The target was pyocin activator protein PrtN.

Target sequence: MNTQFALLAQYETTTIPLKDVCEEFFGVKKNTAEQQAKAGTFPVPTFKLRDSERSPTLIHVSDLAEYIDARYKQAKEEWTAVNTPAA

Starting nanobody binder, numbered sequentially along the chain: QVQLQESGGGLVQAGGSLRLSCTTSGFTSSLKLISWFRQAPGEEREFVGAIIIKLGHTDYADSVKGRFTISRDNAKNTFYLQMNSLKTEDTAVYYCAARKGVNVLNPGEDDYDYWGQGTQVTVSS

Structure prediction before any mutation:
């Protein structure tokens, strides 16, 4: 099961509210995540569907999946470098 | 309690097609995912594909991608596995399975909550 598919199954939407993922995936509290989104410094792209302060800040499921997969790829490369038997 | 029943298995010639059905009954409103698995003799059970019940999105194992398609008929509470361009290595017992939850950060909940009894698919050369 690929990461994007698993996220779609979990959240049941392609556009996930930032508040629903910021703590568990990024270790950042909701207010801080919103400030980083406004400043353009949050680790994945954020956006709003409507031009309104009440409109929720969202992330796209594909960008969250890409973030997870990139972190996994880096960790696997580091693990492999330590744990691959020498020829 | 949810119950799953597979049907539609049988003998088919290589290159042929077969459609499996998975009929769901019971308290199905809590289910998030329907998946197909298969198990050949002497092998471990293998993921084939899945459908997200609410969204209709599908995912497939690389070995069947482009040949197999999962769909649903809401009126009959039935999920289908359409198998095209069948190969002898597709011979297995096919199972449908269902789960109530998915949590990417807690994959220890990978077990499916409900399983069918399986249906045999045999592909002859």
């Amino acid at each position: 099961m690929n990461t994007q598919f698993a996220l779609l199954a979990q959240y049941e939407t392609t556009t996930i509210p930032l508040k629903d993922v910021c703590e568990e995936f990024f270790g950042v509290k909701k207010n801080t995540a919103e400030q980083q989104a406004k400043a353009g410094t949050f680790p994945v792209p954020t956006f709003k569907l409507r031009d309104s302060e009440r409109s929720p800040t969202l992330i796209h499921v594909s960008d969250l999946a890409e973030y997870i997969d990139a972190r996994y790829k880096q960790a696997k490369e580091e693990w492999t470098a330590v744990n691959t038997p020498a020829a | 309690q949810v119950q799953l029943q597979e049907s539609g298995g049988g003998l088919v010639q290589a290159g042929g097609s077969l459609r499996l059905s998975c009929t769901t009954s019971g308290f199905t409103s809590s289910l998030k995912l329907i998946s197909w698995f298969r198990q050949a003799p002497g092998e471990e059970r293998e993921f084939v594909g899945a459908i997200i019940i609410k969204l209709g999105h599908t995912d497939y194992a690389d070995s069947v991608k482009g040949r197999f398609t999962i769909s649903r008929d809401n009126a009959k509470n039935t999920f289908y596995l359409q198998m095209n361009s069948l190969k002898t290595e597709d011979t297995a017992v096919y199972y449908c399975a269902a789960r109530k939850g998915v949590n990417v950060l807690n994959p220890g909940e990978d077990d499916y909550d409900y399983w069918g009894q399986g249906t045999q698919v045999t592909v002859s050369s």

All structures and binding outcomes here were predicted by computer, and none was measured.

## Step 1: Position 59

Mutating the binder from D to W at position 59, in CDR2, was predicted to be strongly deleterious. D59 had hydrogen-bonded to target N2, including its backbone, and rested against target F5. The variant could not be placed reliably, so the loss of those bonds was only a possible explanation. The starting design remained the parent.

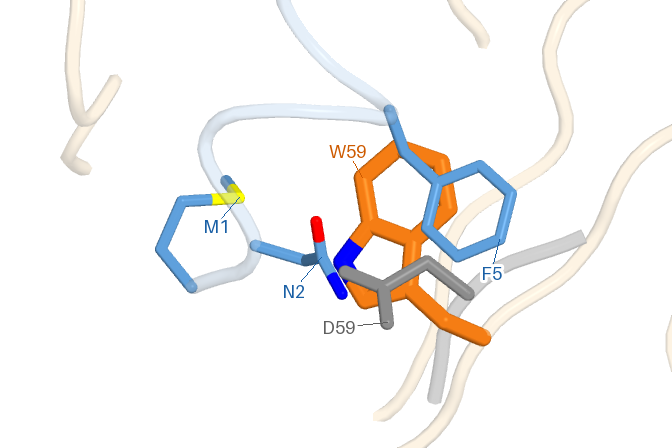
D to W at position 59, with the old side chain gray, the new one orange, and target M1, N2 and F5 blue. Only one of the repeated predictions is pictured each time, with dashes for its possible hydrogen bonds; the description keeps to bonds found in a majority of the models.

## Step 2: Positions 53, 57, 105 and 106

Together, I to P at position 53, H to Y at 57, L to F at 105 and N to R at 106 were predicted to be neutral. In CDR2, Y57 kept the histidine's contact with target L8 and added T14. In CDR3, F105 lay against target E24 and F25, as leucine had. Positions 53 and 106 made no lasting contact before or after. The parent was kept.

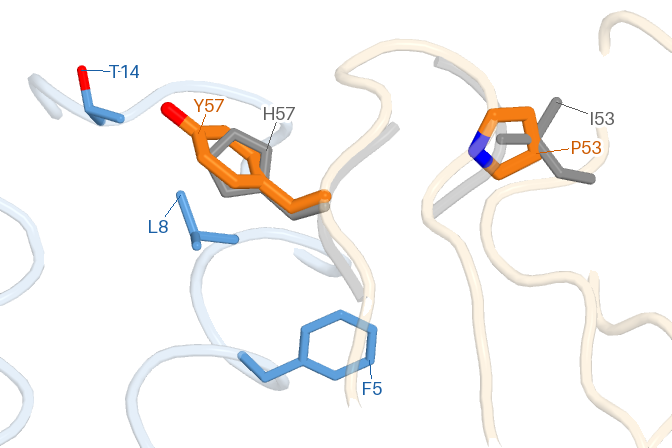
H to Y at position 57 and I to P at 53, with target F5, L8 and T14.

## Step 3: Positions 59, 103, 106 and 107

The calculation favored D to W at position 59 combined with three CDR3 mutations: N to H at 103, N to R at 106 and P to L at 107. This variant became the parent.

W59 exchanged hydrogen bonds for packing against target M1, N2 and F5. Whereas N103 had only grazed target Q10, H103 packed against Q10 and E24 and hydrogen-bonded to the latter. L107 newly reached target M1 and A6, while R106 found no steady partner. Binder V102 lost target A6, and binder L105 lost target E24. Since W59 alone had been disfavored, it apparently needed its companions, perhaps L107 helping to cover the same nonpolar patch.

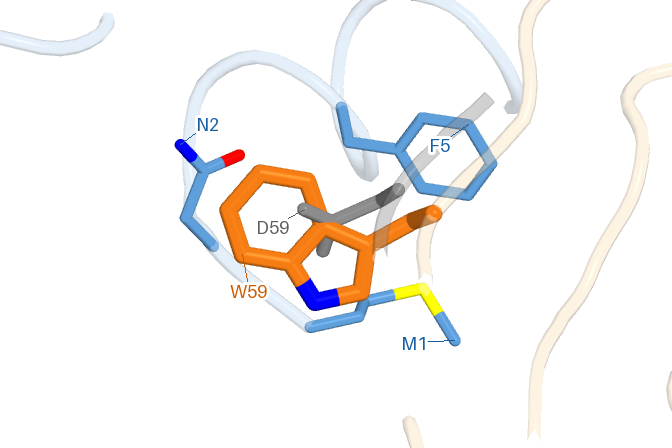
D to W at position 59, with target M1, N2 and F5.

## Step 4: Position 101

G to K at position 101, in CDR3, was predicted to be beneficial and was carried forward. Neither residue touched the target consistently, so the contacts did not explain the gain. Replacing a flexible glycine may have steadied the loop.

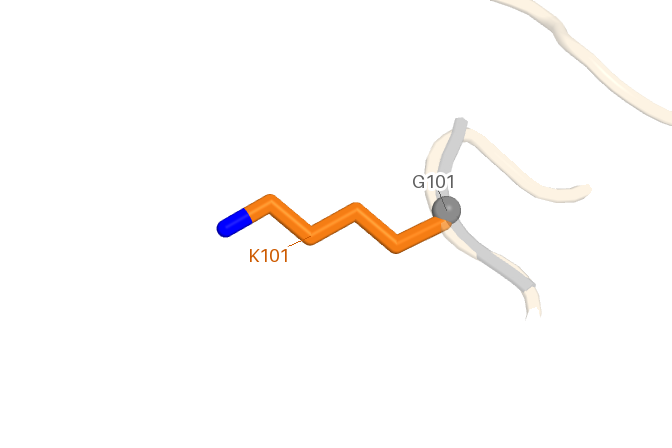
G to K at position 101, with no target residue close enough to draw.

## Step 5: Positions 57, 59 and 103

H to Y at position 57, W to D at 59 and H to N at 103 were jointly disfavored. Y57 settled against target L8 and D59 regained its bonds to target N2, but position 59 lost target M1 and position 103 lost its bond to target E24. Binder L55 and V104 also released target L8 and T3, respectively. The restored bonds seemed insufficient to offset these losses.

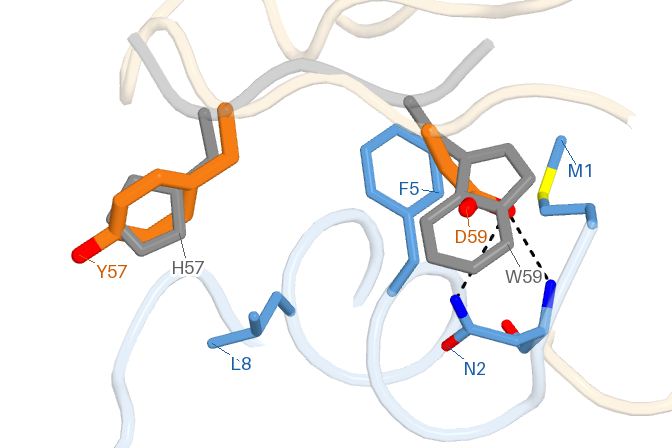
W to D at position 59 and H to Y at 57, with target M1, N2, F5 and L8.

## Step 6: Positions 54, 104, 107 and 112

The calculation strongly disfavored K to S at position 54, V to L at 104, L to F at 107 and Y to N at 112. S54 hydrogen-bonded to target E12, L104 traded target A6 for I68, and F107 added target F5. However, N112 lacked the tyrosine's faint contact with target M1, binder F47 also lost M1, and binder H103 stopped packing against target E24. The larger side chains at 104 and 107 may have disturbed a close fit.

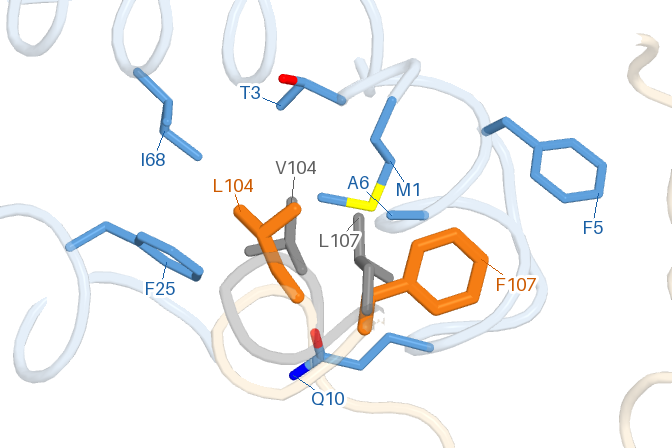
V to L at position 104 and L to F at 107, with target M1, T3, F5, A6, Q10, F25 and I68.

## Step 7: Positions 55, 59, 103 and 112

A variant with L to S at position 55, W to P at 59, H to F at 103 and Y to R at 112 was predicted to be highly deleterious. No dependable binding arrangement emerged. In the parent, L55 had covered target L8 and E12, and W59 target M1, N2 and F5. Serine and proline offered much less surface, and phenylalanine could not hydrogen-bond to target E24, so several losses plausibly added up.

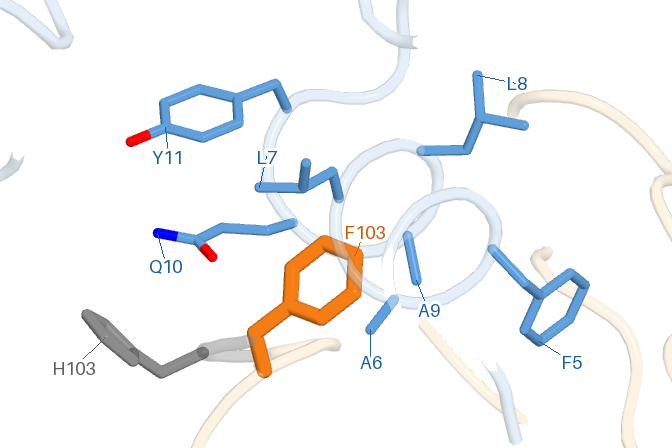
H to F at position 103, overlaid on the parent's pose, with target residues F5 through Y11.

## Step 8: Positions 57, 59 and 103

Combining H to G at position 57, W to D at 59 and H to R at 103 was predicted to be deleterious. G57 only brushed target F5, D59 lost target M1, and R103 merely grazed target Q10. Although arginine can pair with glutamate, it did not engage target E24, suggesting that positive charge could not substitute for the histidine's fit.

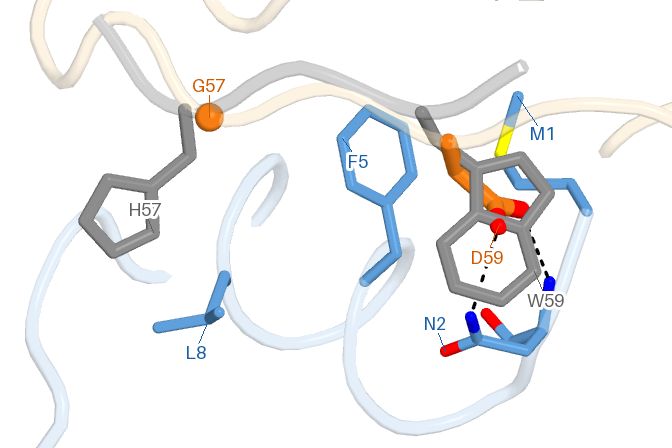
W to D at position 59 and H to G at 57, with target M1, N2, F5 and L8.

## Step 9: Positions 32, 102, 103 and 104

K to R at position 32, V to Q at 102, H to R at 103 and V to L at 104 were heavily disfavored as a set. R32, in CDR1, formed a salt bridge with target E12, but Q102 and R103 made only glancing contacts. L104 lost everything valine had held: packing against target T3, A6, L7 and F25, and a backbone hydrogen bond to Q10. Disengaging this stretch of CDR3 probably outweighed the salt bridge.

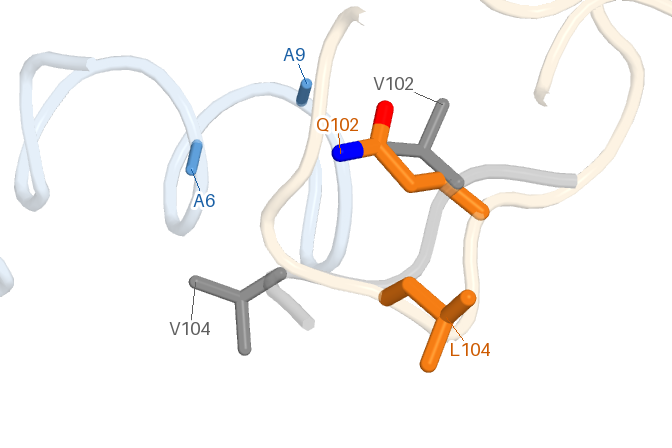
V to L at position 104 and V to Q at 102, with the parent overlaid on the new pose beside target A6 and A9.

## Step 10: Positions 57, 59, 103 and 107

The calculation disfavored H to Y at position 57, W to D at 59, H to N at 103 and L to M at 107. Methionine, also nonpolar, preserved the leucine's contacts with target M1 and A6. As in step 5, the likelier costs were the tryptophan's packing against target M1 and the histidine's bond to target E24.

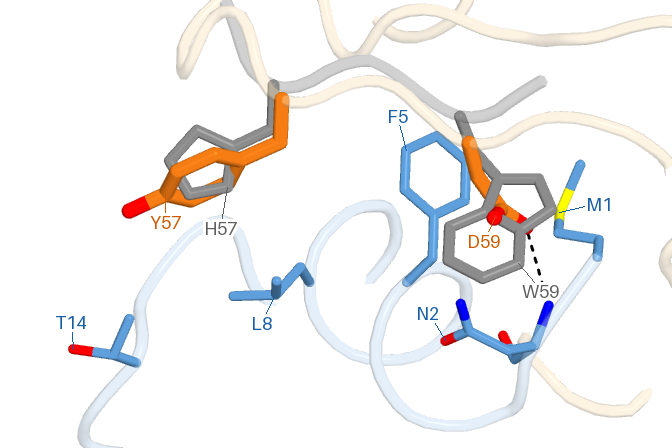
W to D at position 59 and H to Y at 57, with target M1, N2, F5, L8 and T14.

## Step 11: Position 52

On its own, I to H at position 52, in CDR2, was predicted to be strongly deleterious. Isoleucine had nestled against target F5, L8 and A9. Histidine hydrogen-bonded to the backbone of target A9 and touched E12, but left F5 and L8, and binder L55 lost target L8 too. Binder K32 and K54 both gained salt bridges to target E12, so the nonpolar packing seemed to matter more than the new polar contacts.

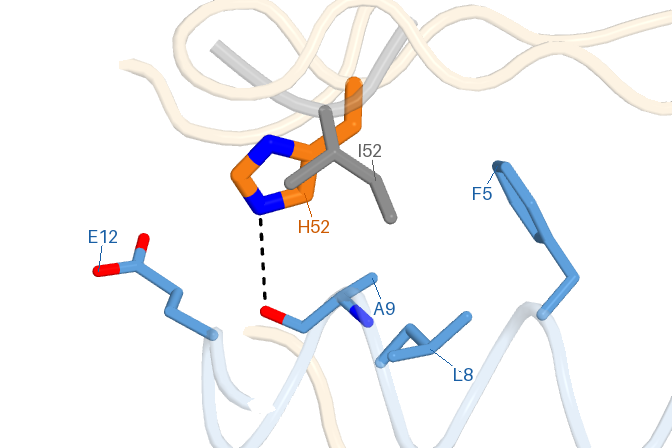
I to H at position 52, with target F5, L8, A9 and E12.

## Step 12: Positions 53, 57 and 105

I to P at position 53, H to Y at 57 and L to F at 105 were together predicted to be beneficial, giving a new parent. Y57 firmed up faint contacts with target F5 and L8. F105 packed against target F25 and I68, where L105 had by then lacked a steady partner. P53 stayed out of contact, and binder L33 gained target M1.

These mutations had been part of the neutral set in step 2. Their value apparently depended on the other changes since adopted, which may have positioned the aromatic rings better against nonpolar surface.

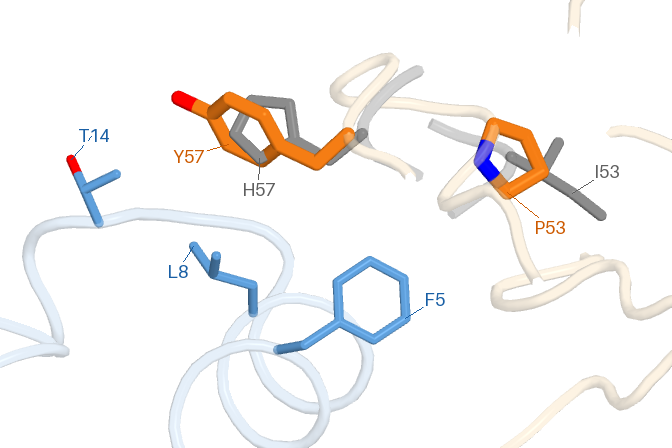
H to Y at position 57 and I to P at 53, with target F5, L8 and T14.

## Step 13: Positions 57, 59, 103 and 111

Y to H at position 57, W to D at 59, H to N at 103 and D to A at 111 were disfavored against the new parent. H57 lost target F5, D59 lost target M1 and N103 lost target E24, while binder F105 shifted from target I68 to E24. Position 111 had no stable contact either way, making the three reversions the likelier cause.

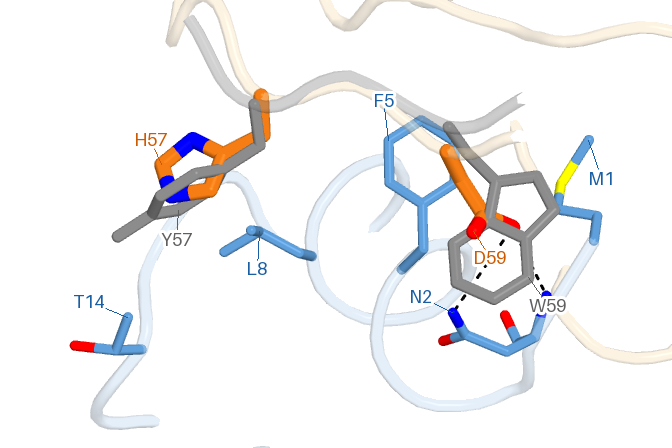
W to D at position 59 and Y to H at 57, with target M1, N2, F5, L8 and T14.

## Step 14: Positions 31, 55 and 104

A strongly deleterious effect was predicted for L to G at position 31, L to V at 55 and V to K at 104. The variant's placement was too uncertain to read contacts. Previously, L31 had skimmed target E12, L55 had covered target L8 and E12, and V104 had sat among target T3, A6, L7 and F25. A long, charged lysine in that largely nonpolar site was a plausible cause, though it was not tested alone.

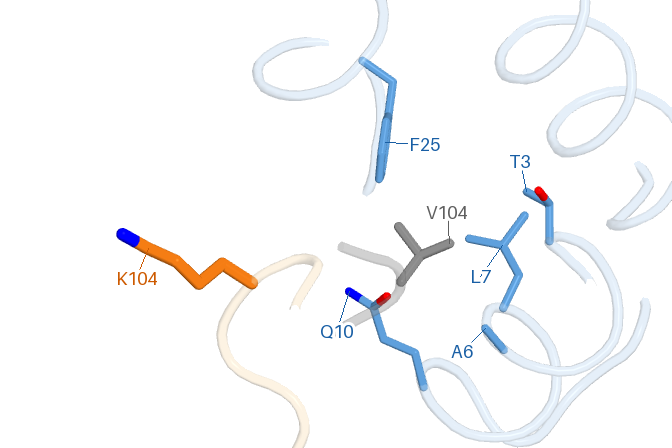
V to K at position 104, overlaid on the parent's pose, with target T3, A6, L7, Q10 and F25.

## Step 15: Positions 52, 57, 102 and 112

The calculation sharply disfavored I to L at position 52, Y to F at 57, V to Y at 102 and Y to L at 112. It yielded no trustworthy complex, leaving the cause open. I52 and Y57 had shared target F5 and L8, while V102 had fitted against target A9 and Q10, where tyrosine may have been too bulky.

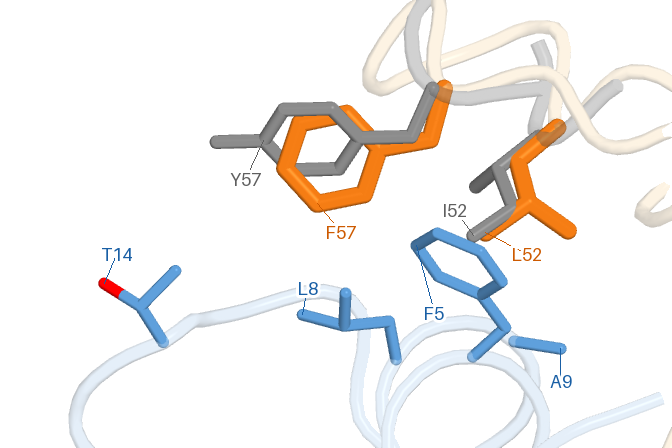
I to L at position 52 and Y to F at 57, with target F5, L8, A9 and T14.

## Step 16: Positions 32, 59, 103 and 107

K to R at position 32, W to D at 59, H to N at 103 and L to I at 107 were predicted to be deleterious together. R32 added a salt bridge to target E12, but I107 lost target A6 and binder F105 lost target I68. The reversions at 59 and 103 again gave up their hold on target M1 and E24, so isoleucine could not be singled out.

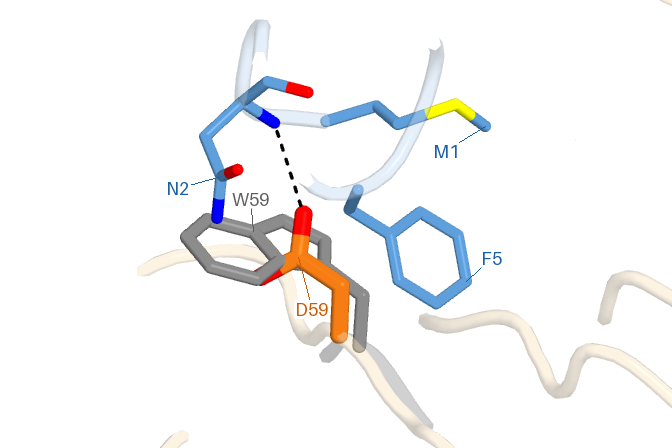
W to D at position 59, with target M1, N2 and F5.

## Step 17: Position 52

The single mutation I to L at position 52 was disfavored. Both residues touched target F5, L8 and A9, so the contacts offered no explanation. Isoleucine branches closer to the backbone than leucine, and that shape may have fitted the target helix better.

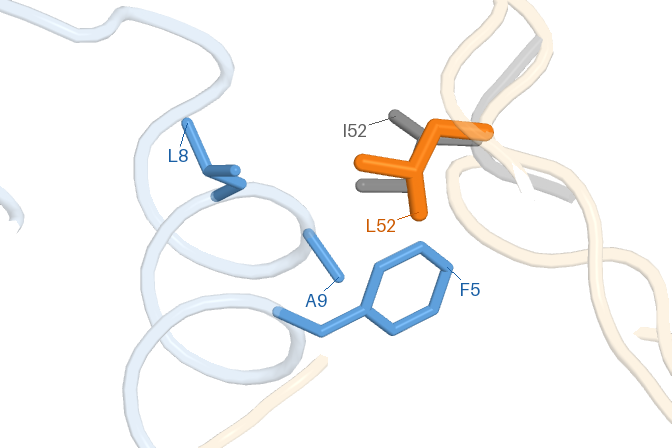
I to L at position 52, with target F5, L8 and A9.

## Step 18: Positions 32, 59 and 103

The calculation disfavored K to R at position 32, W to D at 59 and H to N at 103. Binder R32 and K54 both formed salt bridges with target E12. Yet D59 lacked target M1, N103 only brushed target Q10 and E24, and binder V104 and F105 lost target T3 and I68, respectively. Even with L107 retained, charge pairing did not appear to repay the lost packing.

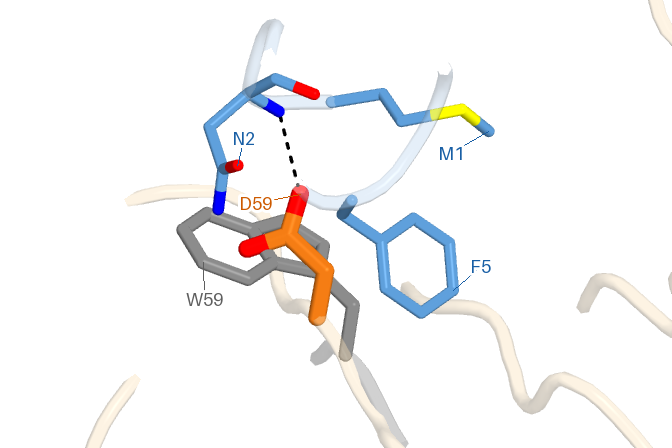
W to D at position 59, with target M1, N2 and F5.

## Step 19: Position 57

Y to R at position 57 was predicted to be neutral, and the parent was kept. Tyrosine had packed against target F5 and L8, whereas arginine only skimmed those residues and T14. Close packing at this position therefore seemed dispensable.

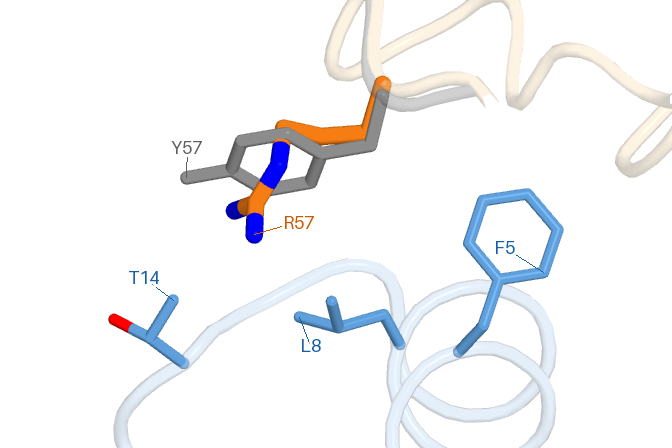
Y to R at position 57, with target F5, L8 and T14.

## What the predictions favored

The best design arose in step 12 and was strongly favored over the start, with a confidently modelled interface. It carried P53, Y57, W59, K101, H103, F105, R106 and L107.

Final sequence: QVQLQESGGGLVQAGGSLRLSCTTSGFTSSLKLISWFRQAPGEEREFVGAIIPKLGYTWYADSVKGRFTISRDNAKNTFYLQMNSLKTEDTAVYYCAARKKVHVFRLGEDDYDYWGQGTQVTVSS

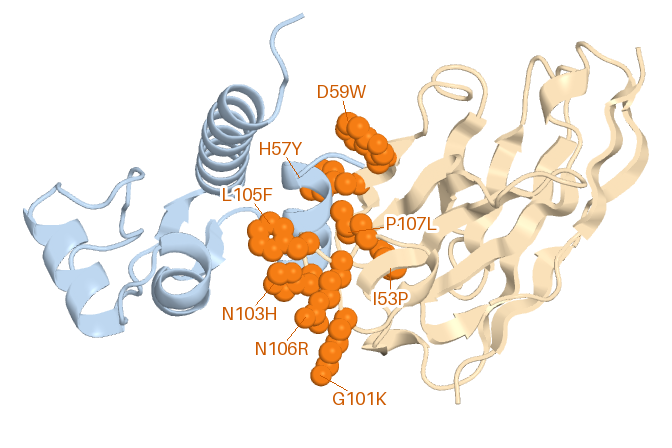
The final complex, with the target pale blue, the binder pale orange, and side chains that differ from the start as orange spheres.

The predictions favored closely fitted nonpolar cover for the target's N-terminus and adjoining helix. Binder position 52 preferred isoleucine against target F5, L8 and A9, the preference best supported by single mutations. Binder L33, F47, A50, L55, W59 and L107 covered the surrounding surface, although tryptophan at 59 was favored only alongside CDR3 changes.

In CDR3, the favored pattern was compact valines at 102 and 104, a histidine at 103 that hydrogen-bonded to target E24, and an aromatic ring at 105 against target F25 and I68. These preferences came from grouped mutations, and W59 and H103 were always removed together, so their separate contributions remained unknown. Lysine was preferred to glycine at 101 without steady target contact, while position 57 accepted either tyrosine or arginine.

The predictions argued against histidine or even leucine at 52, and against combinations that shrank L55, enlarged V102 or V104, or replaced both W59 and H103. Extra salt bridges to target E12 never rescued a variant that had given up packing elsewhere.